# Changing a minibinder against a Spirochaetales nucleotidyltransferase domain protein

The surface this binder covers has two main parts. In one, a helix ends in acidic residues and runs into a proline-rich loop. In the other, an arginine-rich loop continues through two serines to an aspartate. The target is a nucleotidyltransferase domain-containing protein from Spirochaetales, and the binder is a helical protein of 91 residues.

Target sequence: MNGSAYVDTEREQAYEALLRERVLSLCAGLPCTIYLFGSRARKQARRSSDFDIGIEGLDAQTFRRLKIALQDWLEESPIPHTIDVIDFSHADPVFVIHVKKDAIIWKKS

Starting binder: GRKEVRRLLERFEENGEVDYEEIRRMFKRRPEFSFLLVRKILKKLSPSQILRFFERLREEVGWSLENLLDVVYDNEELEEVYYEFVEELAQ

Predicted structure:
């Protein structure tokens, strides 16, 4: 722990697994691709780092409904972090291309 | 946990007061939830309010400069205020 900037405890791994399971459940049967990106995908997270989730392939209304559902679920979860959910279909394409370089794919369309 | 964070944040939003004793208890018990609460409060404050909030977090909660950096990390506007605060301490 002390020789690394990255936080990768069993507890943090459990939070990630719980989040992934919920996102996959909410998106089940939808034609979308789901990415984990940012510091957690790069193994460079700090103690208070957000989870950064990208979703591609949904229309804006469907994305917004899923984002709200995920945020509501988070408020009842044991996860002590915020999540940042980005609509990759409607975000700046230069940004999306950049963050995909290190992203981990959780679900393919 | 998150319920306690939500309750404390609602109180802050309602009357503008920060319950530093509760933040201290959270920090001792599960620091991550204290970081979550503080990050949410920071997003609602002006730069001058943030500087005073940093002072109180150090004095009332016992936060180090590293703890302050952790809650502002990856937010350019908050990091600017953090470095201003550090500069003031250096005298």
């Amino acid at each position: 722990m002390n020789g690394s900037a990255y936080v990768d405890t069993e507890r943090e791994q459990a939070y990630e697994a719980l989040l992934r399971e919920r996102v996959l459940s909410l998106c089940a049967g939808l034609p979308c691709t789901i990415y984990l990106f940012g510091s957690r995908a790069r193994k460079q997270a700090r103690r208070s780092s957000d989870f950064d989730i990208g979703i591609e392939g949904l229309d804006a209304q469907t994305f917004r409904r899923l984002k709200i559902a995920l945020q509501d679920w988070l408020e009842e979860s044991p996860i002590p972090h915020t999540i940042d959910v980005i609509d990759f279909s409607h975000a700046d394409p230069v940004f999306v291309i950049h963050v995909k370089k290190d992203a981990i794919i959780w679900k393919k369309s | 946990g998150r319920k306690e964070v939500r309750r404390l944040l609602e109180r802050f939003e309602e009357n503008g007061e920060v319950d530093y004793e509760e933040i201290r208890r959270m920090f001792k018990r599960r620091p991550e939830f204290s970081f979550l609460l503080v990050r949410k409060i920071l997003k609602k404050l002006s730069p001058s309010q943030i500087l005073r909030f940093f002072e109180r977090l150090r004095e009332e909660v016992g936060w180090s400069l590293e703890n302050l950096l952790d809650v502002v990390y990856d937010n350019e506007e908050l990091e600017e205020v953090y470095y201003e605060f550090v500069e003031e301490l250096a005298q």

All structures and effects on binding here are computed predictions, with nothing measured. Each step alters the current lead, the best design so far, and is compared with it.

## Step 1: Arg2 to Trp, Phe33 to Trp

The binder takes tryptophan in place of both Arg2 and Phe33. Arg2, in helix 1, lies against target Leu74 and Glu75, forms a salt bridge with the latter, and hydrogen-bonds to the backbone of Leu74, Ile79 and His81. Phe33, in helix 3, rests on target Pro80.

The variant is a better predicted binder and becomes the current lead. Trp2 gives up the salt bridge and the His81 bond but keeps the rest, while Trp33 spreads across target Pro78, Ile79 and Pro80. A broad ring plausibly suits this nonpolar stretch, though the step cannot separate the two changes.

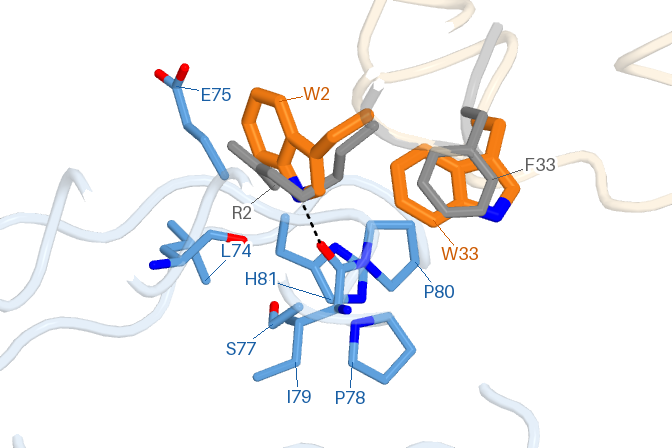
Tryptophans replacing Arg2 and Phe33 near target Leu74, Glu75 and Pro78 to His81, with old side chains gray, new ones orange and target residues blue. Here and below, any dashes link polar atoms that lie close in one sampled model; the description keeps to bonds found in a majority of the models.

## Step 2: Arg30 to Asp, Pro31 to Tyr

Aspartate goes in place of Arg30, a loop residue that hydrogen-bonds to target Tyr15 and leans on Arg11 despite their shared charge. Tyrosine goes in place of Pro31, which only grazes target Arg47.

This design is expected to be a much weaker binder, and the prediction finds no reliable placement for it. Aspartate may be too short to reach Tyr15, or losing proline may unsettle the start of helix 3.

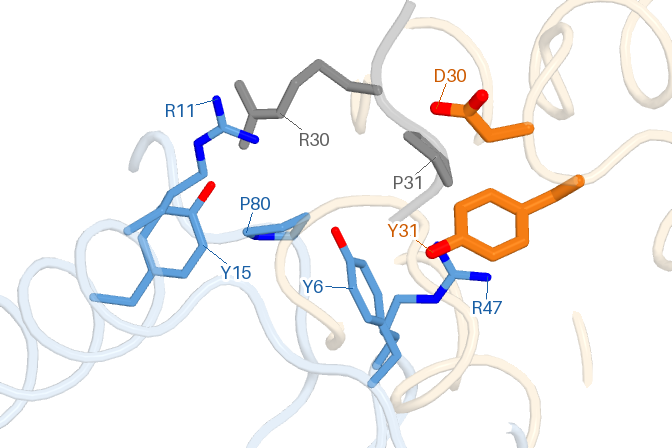
Asp30 and Tyr31, overlaid on the lead's pose, near target Arg11, Tyr15 and Arg47.

## Step 3: Trp2 to Tyr, Val71 to Ala

Here we have tyrosine in place of Trp2, which sits on target Leu74 and Glu75, and alanine in place of Val71, which brushes target Ser48.

The pair comes out far behind in the prediction. Tyr2 keeps the packing but trades the backbone bonds to Leu74 and Ile79 for one to His81, and Ala71 makes no consistent contact. The smaller ring may fit less well, although alanine could share the blame.

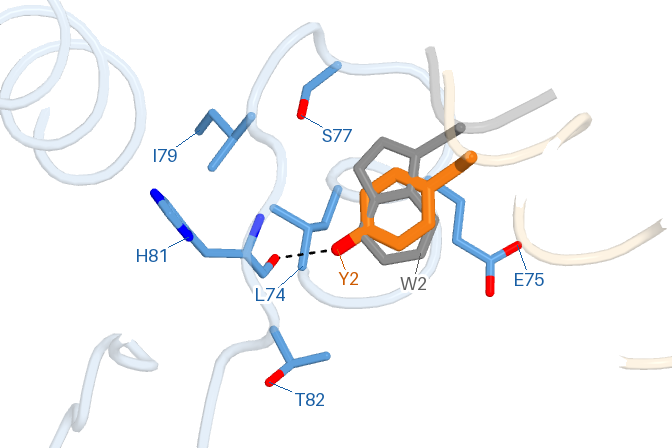
Tyrosine replacing Trp2 beside target Leu74, Glu75, Ile79 and His81.

## Step 4: Lys40 to Leu

The only change is leucine in place of Lys40, a helix 3 residue in marginal contact with target Thr82.

It is expected to enhance affinity and is carried forward. Leu40 is just as marginal, and binder Arg6 even loses a hydrogen bond to the backbone of target Glu75, so the contacts do not explain the gain. Leucine might help the binder's own helix.

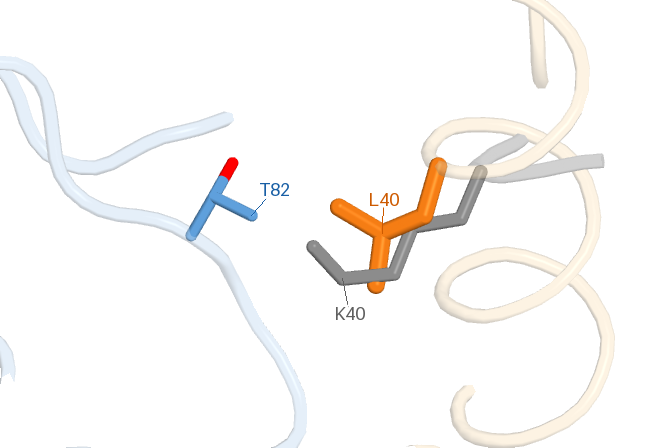
Leucine replacing Lys40 near target Thr82.

## Step 5: Trp2 to Ser

With serine in place of Trp2, the binder swaps the ring that covers target Leu74 and Glu75 for a small hydroxyl group.

The result is a much poorer predicted binder. Ser2 manages only a hydrogen bond to the Glu75 backbone, and farther off, binder Arg39 and Asp70 lose polar contacts with target Ser48 and Arg47, respectively. Tryptophan probably anchors this end of the interface in a way serine cannot.

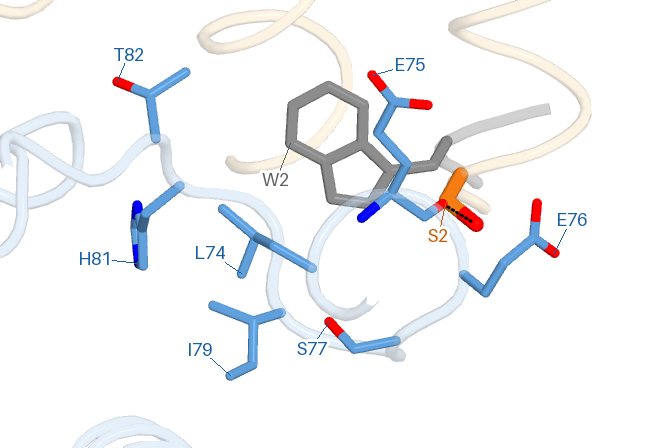
Serine replacing Trp2 near target Leu74, Glu75 and Ile79.

## Step 6: Glu32 to Asp, Leu69 to Tyr

Aspartate goes in place of Glu32, which touches target Pro80 and lies near the like-charged Glu12. Tyrosine goes in place of Leu69, a helix 5 residue with no regular target partner.

The variant comes out ahead in the prediction and takes over as the current lead. Asp32 keeps both neighbors and forms a salt bridge with target Arg47, which binder Asp70 lets go. Tyr69 settles against target Arg46. Binder Tyr73 also gains a hydrogen bond to the backbone of target Gln44, and binder Asp74 pairs with target Arg42. Carboxylates and aromatic rings both complement arginine, so either change could contribute.

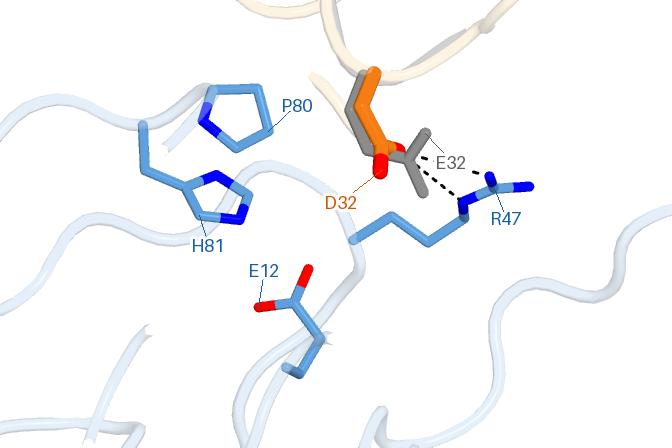
Aspartate replacing Glu32 among target Glu12, Arg47 and Pro80.

## Step 7: Phe54 to Met, Val86 to Ala

This step puts methionine in place of Phe54 in helix 4 and alanine in place of Val86 in helix 6. Neither original residue has a lasting target contact.

Predicted affinity is essentially unchanged, and the current lead stays. The replacements also lie off the interface. Binder Asp74 loses its salt bridge to target Arg42, suggesting that this pair is dispensable.

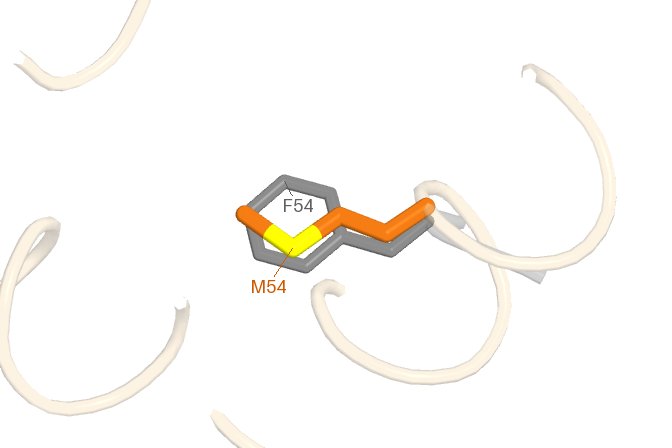
Methionine replacing Phe54, with no target residue near enough to draw.

## Step 8: Glu55 to Lys, Glu76 to Pro

The binder receives lysine in place of Glu55 and proline in place of its own Glu76, both without regular target contacts.

The variant comes out about level in the prediction and is not kept. Neither new residue engages the target, which probably explains the indifference, though binder Asp70 now touches target Arg47.

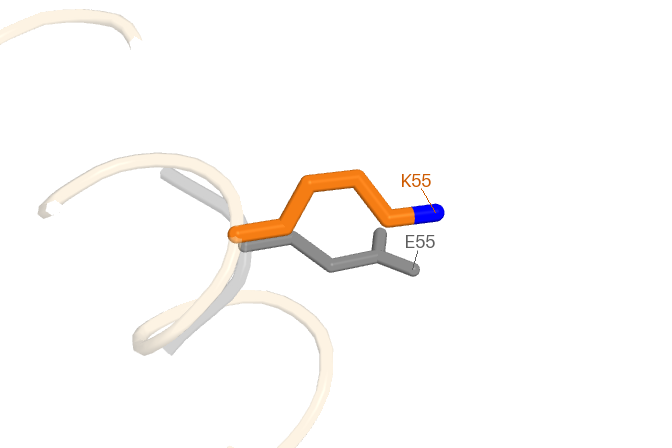
Lysine replacing Glu55, with no target residue within drawing distance.

## Step 9: Asp32 to Ser, Leu36 to His

Serine goes in place of Asp32, the partner of target Arg47, and histidine in place of Leu36, which nestles against target Pro80 and His81.

The combination is expected to reduce affinity sharply, and no convincing complex emerges. Removing a salt bridge and making a nonpolar contact more polar could each be costly.

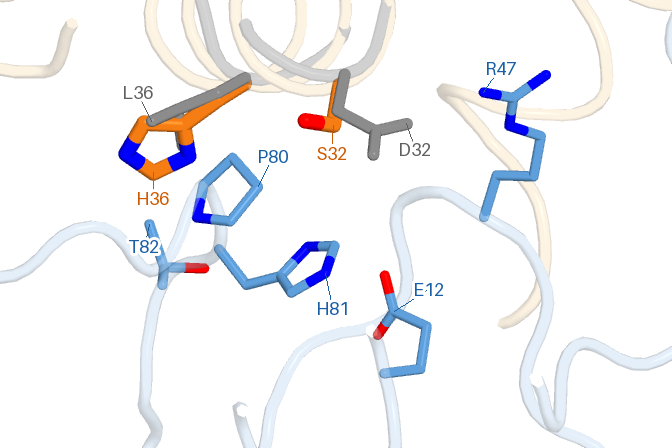
Ser32 and His36, overlaid on the lead's pose, near target Arg47, Pro80 and His81.

## Step 10: Leu36 to Glu, Glu66 to His

Next comes glutamate in place of Leu36, on target Pro80 and His81, with histidine in place of Glu66, which hydrogen-bonds to the side chain and backbone of target Ser4.

This is a far poorer predicted binder, with an uncertain position on the target. A charge against proline is likely unfavorable, and histidine may not reproduce the bonds to Ser4.

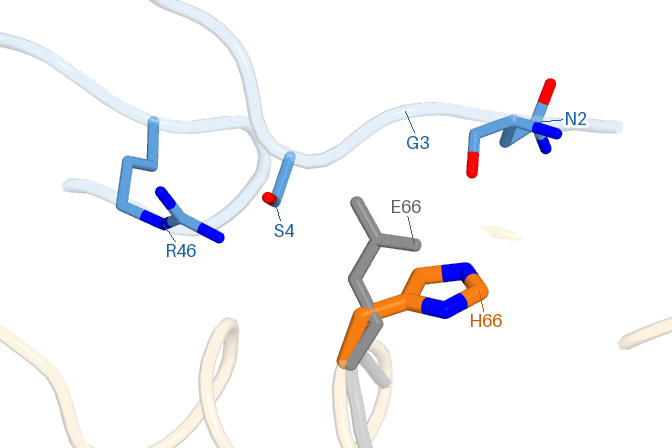
Histidine replacing Glu66, overlaid on the lead's pose, near target Gly3, Ser4 and Arg46.

## Step 11: Leu36 to Met, Arg39 to Tyr

Methionine goes in place of Leu36, against the same proline and histidine, and tyrosine in place of Arg39. That arginine forms a salt bridge with target Asp50 and both touches Ser48 and hydrogen-bonds to its backbone.

The design falls far behind in the prediction, without a dependable binding arrangement. Methionine is a mild substitute, so the missing positive charge is a natural suspect, but neither change is isolated.

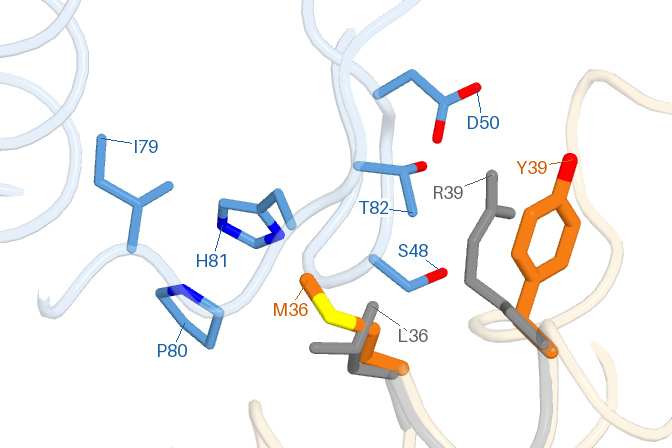
Met36 and Tyr39, overlaid on the lead's pose, near target Ser48, Asp50, Pro80 and His81.

## Step 12: Pro31 to Met, Leu36 to Tyr

The changes are methionine in place of Pro31, at the fringe of target Arg47, and tyrosine in place of Leu36, over target Pro80 and His81.

A much weaker binder is expected, and its placement is unresolved. Histidine, glutamate, methionine and tyrosine all accompany large losses at position 36. Leucine's particular shape may therefore matter, although each of those variants carries a second change.

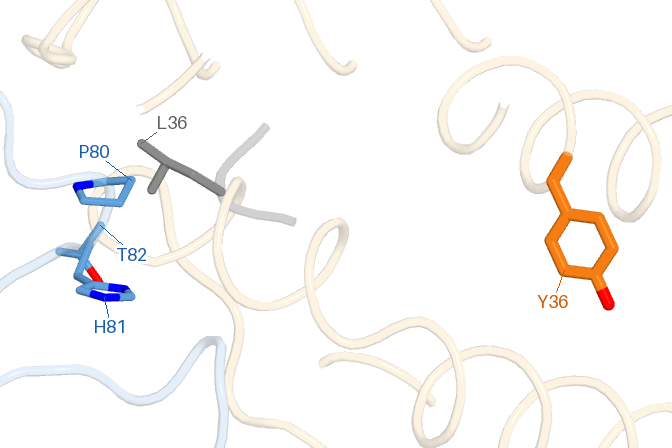
Tyrosine replacing Leu36, overlaid on the lead's pose, beside target Pro80, His81 and Thr82.

## Step 13: Arg30 to Asn, Tyr73 to Leu

Asparagine goes in place of Arg30, which contacts target Arg11 and Tyr15. Leucine goes in place of Tyr73, a loop residue lying on target Arg46 and bonded to the Gln44 backbone.

The variant is a poorer predicted binder. Asn30 hardly reaches Arg11, Leu73 keeps only the Arg46 packing, and binder Asp74 parts from target Arg42. The lost hydrogen bonds to Tyr15 and Gln44 may account for the decline.

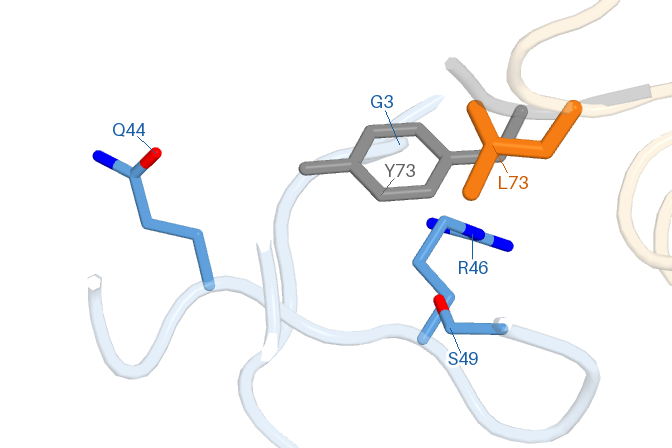
Leucine replacing Tyr73 near target Gln44 and Arg46.

## Step 14: Arg30 to Lys, Trp33 to Met

Now we have lysine in place of Arg30, beside target Arg11 and Tyr15, and methionine in place of Trp33, which spans target Pro78 to Pro80.

Together they are expected to reduce affinity. Lys30 holds no consistent contact, suggesting that charge alone does not reproduce arginine's interactions. Met33 reaches only Pro80, and binder Trp2 loses its bond to the backbone of target Leu74.

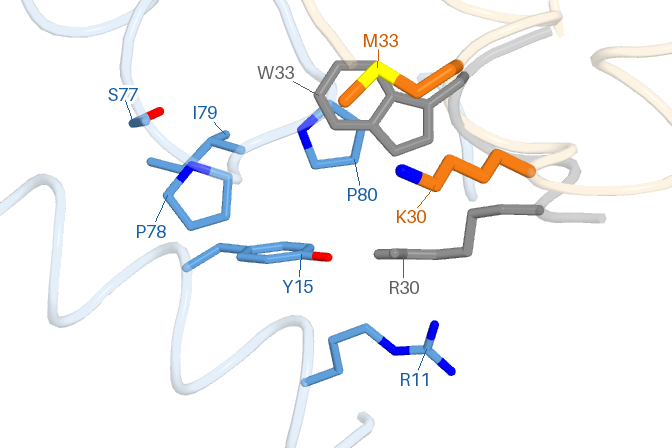
Lys30 and Met33 near target Arg11, Tyr15 and Pro78 to Pro80.

## Step 15: Trp2 to Arg, Arg6 to Tyr

Helix 1 takes arginine in place of Trp2, on target Leu74 and Glu75, and tyrosine in place of Arg6, which forms a salt bridge with that glutamate.

The prediction puts this variant far behind. Arg2 recovers its original backbone bonds and packing but not its salt bridge, and Tyr6 simply rests on Glu75. Leaving that acid unpaired may hurt, as may losing the tryptophan ring.

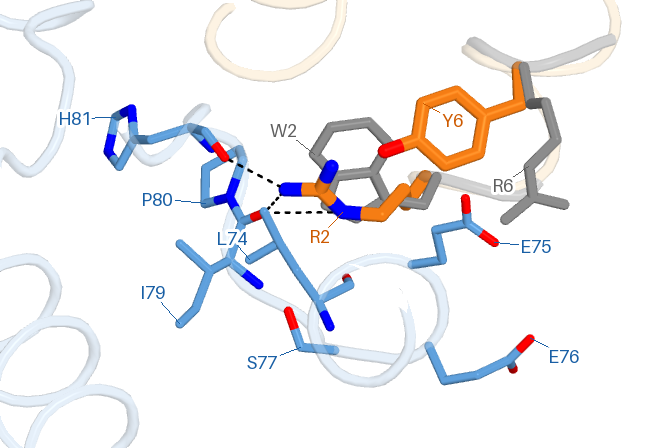
Arg2 and Tyr6 near target Leu74, Glu75, Ile79 and His81.

## Step 16: Lys3 to Gln, Arg39 to Glu

Glutamine goes in place of Lys3, which skims target Glu76, and glutamate in place of Arg39, the partner of target Ser48 and Asp50.

Predicted affinity drops steeply, and the binder finds no well-defined seat. Glutamate would face Asp50 with a like charge, making it the likelier cause. Both replacements tried at position 39 remove the positive charge, consistent with that salt bridge mattering.

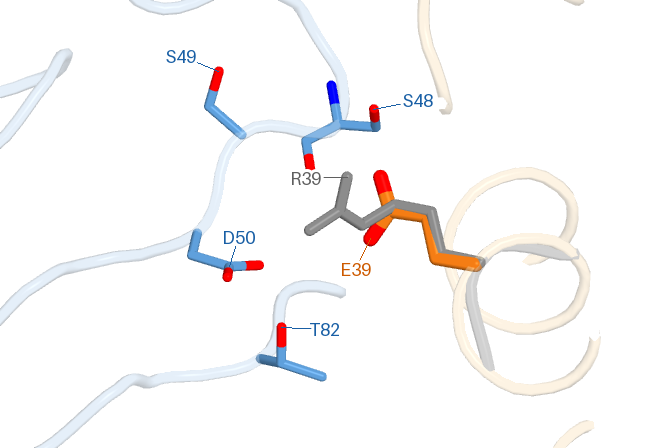
Glutamate replacing Arg39, overlaid on the lead's pose, near target Ser48 and Asp50.

## Step 17: Trp33 to Met

The single change is methionine in place of Trp33, the ring covering target Pro78, Ile79 and Pro80.

This is expected to be a much weaker binder. Met33 again touches only Pro80, binder Trp2 loses its bond to target Leu74, and binder Arg30 comes off target Arg11. Binder Tyr73 gains packing on target Gln44 and Ala45, but broad coverage of the proline loop seems to matter more. The contacts do not explain why the loss is milder alongside Lys30 in step 14.

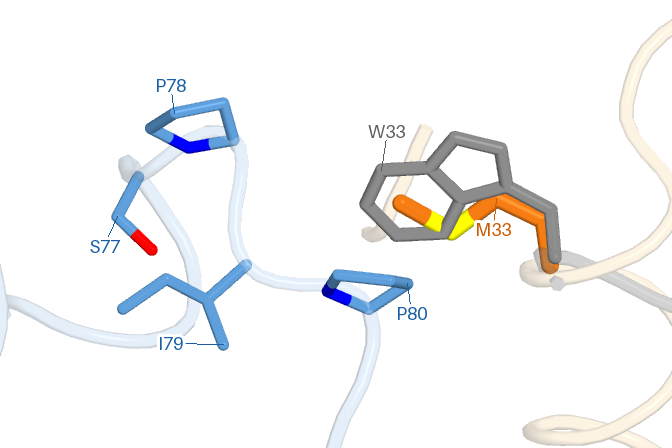
Methionine replacing Trp33 beside target Pro78, Ile79 and Pro80.

## What this target wants from a binder

The best design comes from step 6 and carries Trp2, Asp32, Trp33, Leu40 and Tyr69. It is a far better predicted binder than the starting design, and its interface is modelled with confidence.

Final binder: GWKEVRRLLERFEENGEVDYEEIRRMFKRRPDWSFLLVRLILKKLSPSQILRFFERLREEVGWSLENLYDVVYDNEELEEVYYEFVEELAQ

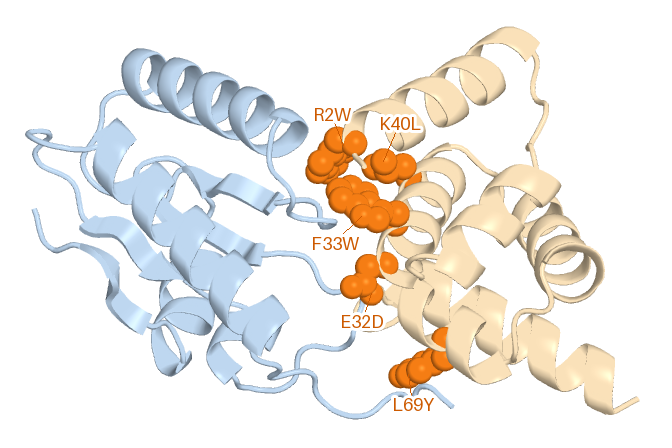
The final complex, with the target pale blue, the binder pale orange and side chains that differ from the start as orange spheres.

The predictions favor tryptophan at binder position 2, against target Leu74 and Glu75, and at position 33, across target Pro78 to Pro80. Single changes support both. Leucine is favored at 36, beside target Pro80 and His81, on evidence from paired changes, and over lysine at 40, for reasons that remain unclear.

Around these nonpolar contacts, the predictions favor arginines at binder positions 6, 39 and 30, facing target Glu75, Asp50 and Tyr15, respectively. The target's Arg46 and Arg47 are met by acidic and aromatic side chains from binder Asp32, Tyr69, Asp70 and Tyr73, while binder Glu66 holds target Ser4. These individual roles are less certain because none is tested alone.

The predictions argue against shrinking either tryptophan, replacing Leu36 or Pro31, and removing or reversing the charge opposite target Asp50. The changes tried away from the interface, in helices 4 and 6, make little predicted difference.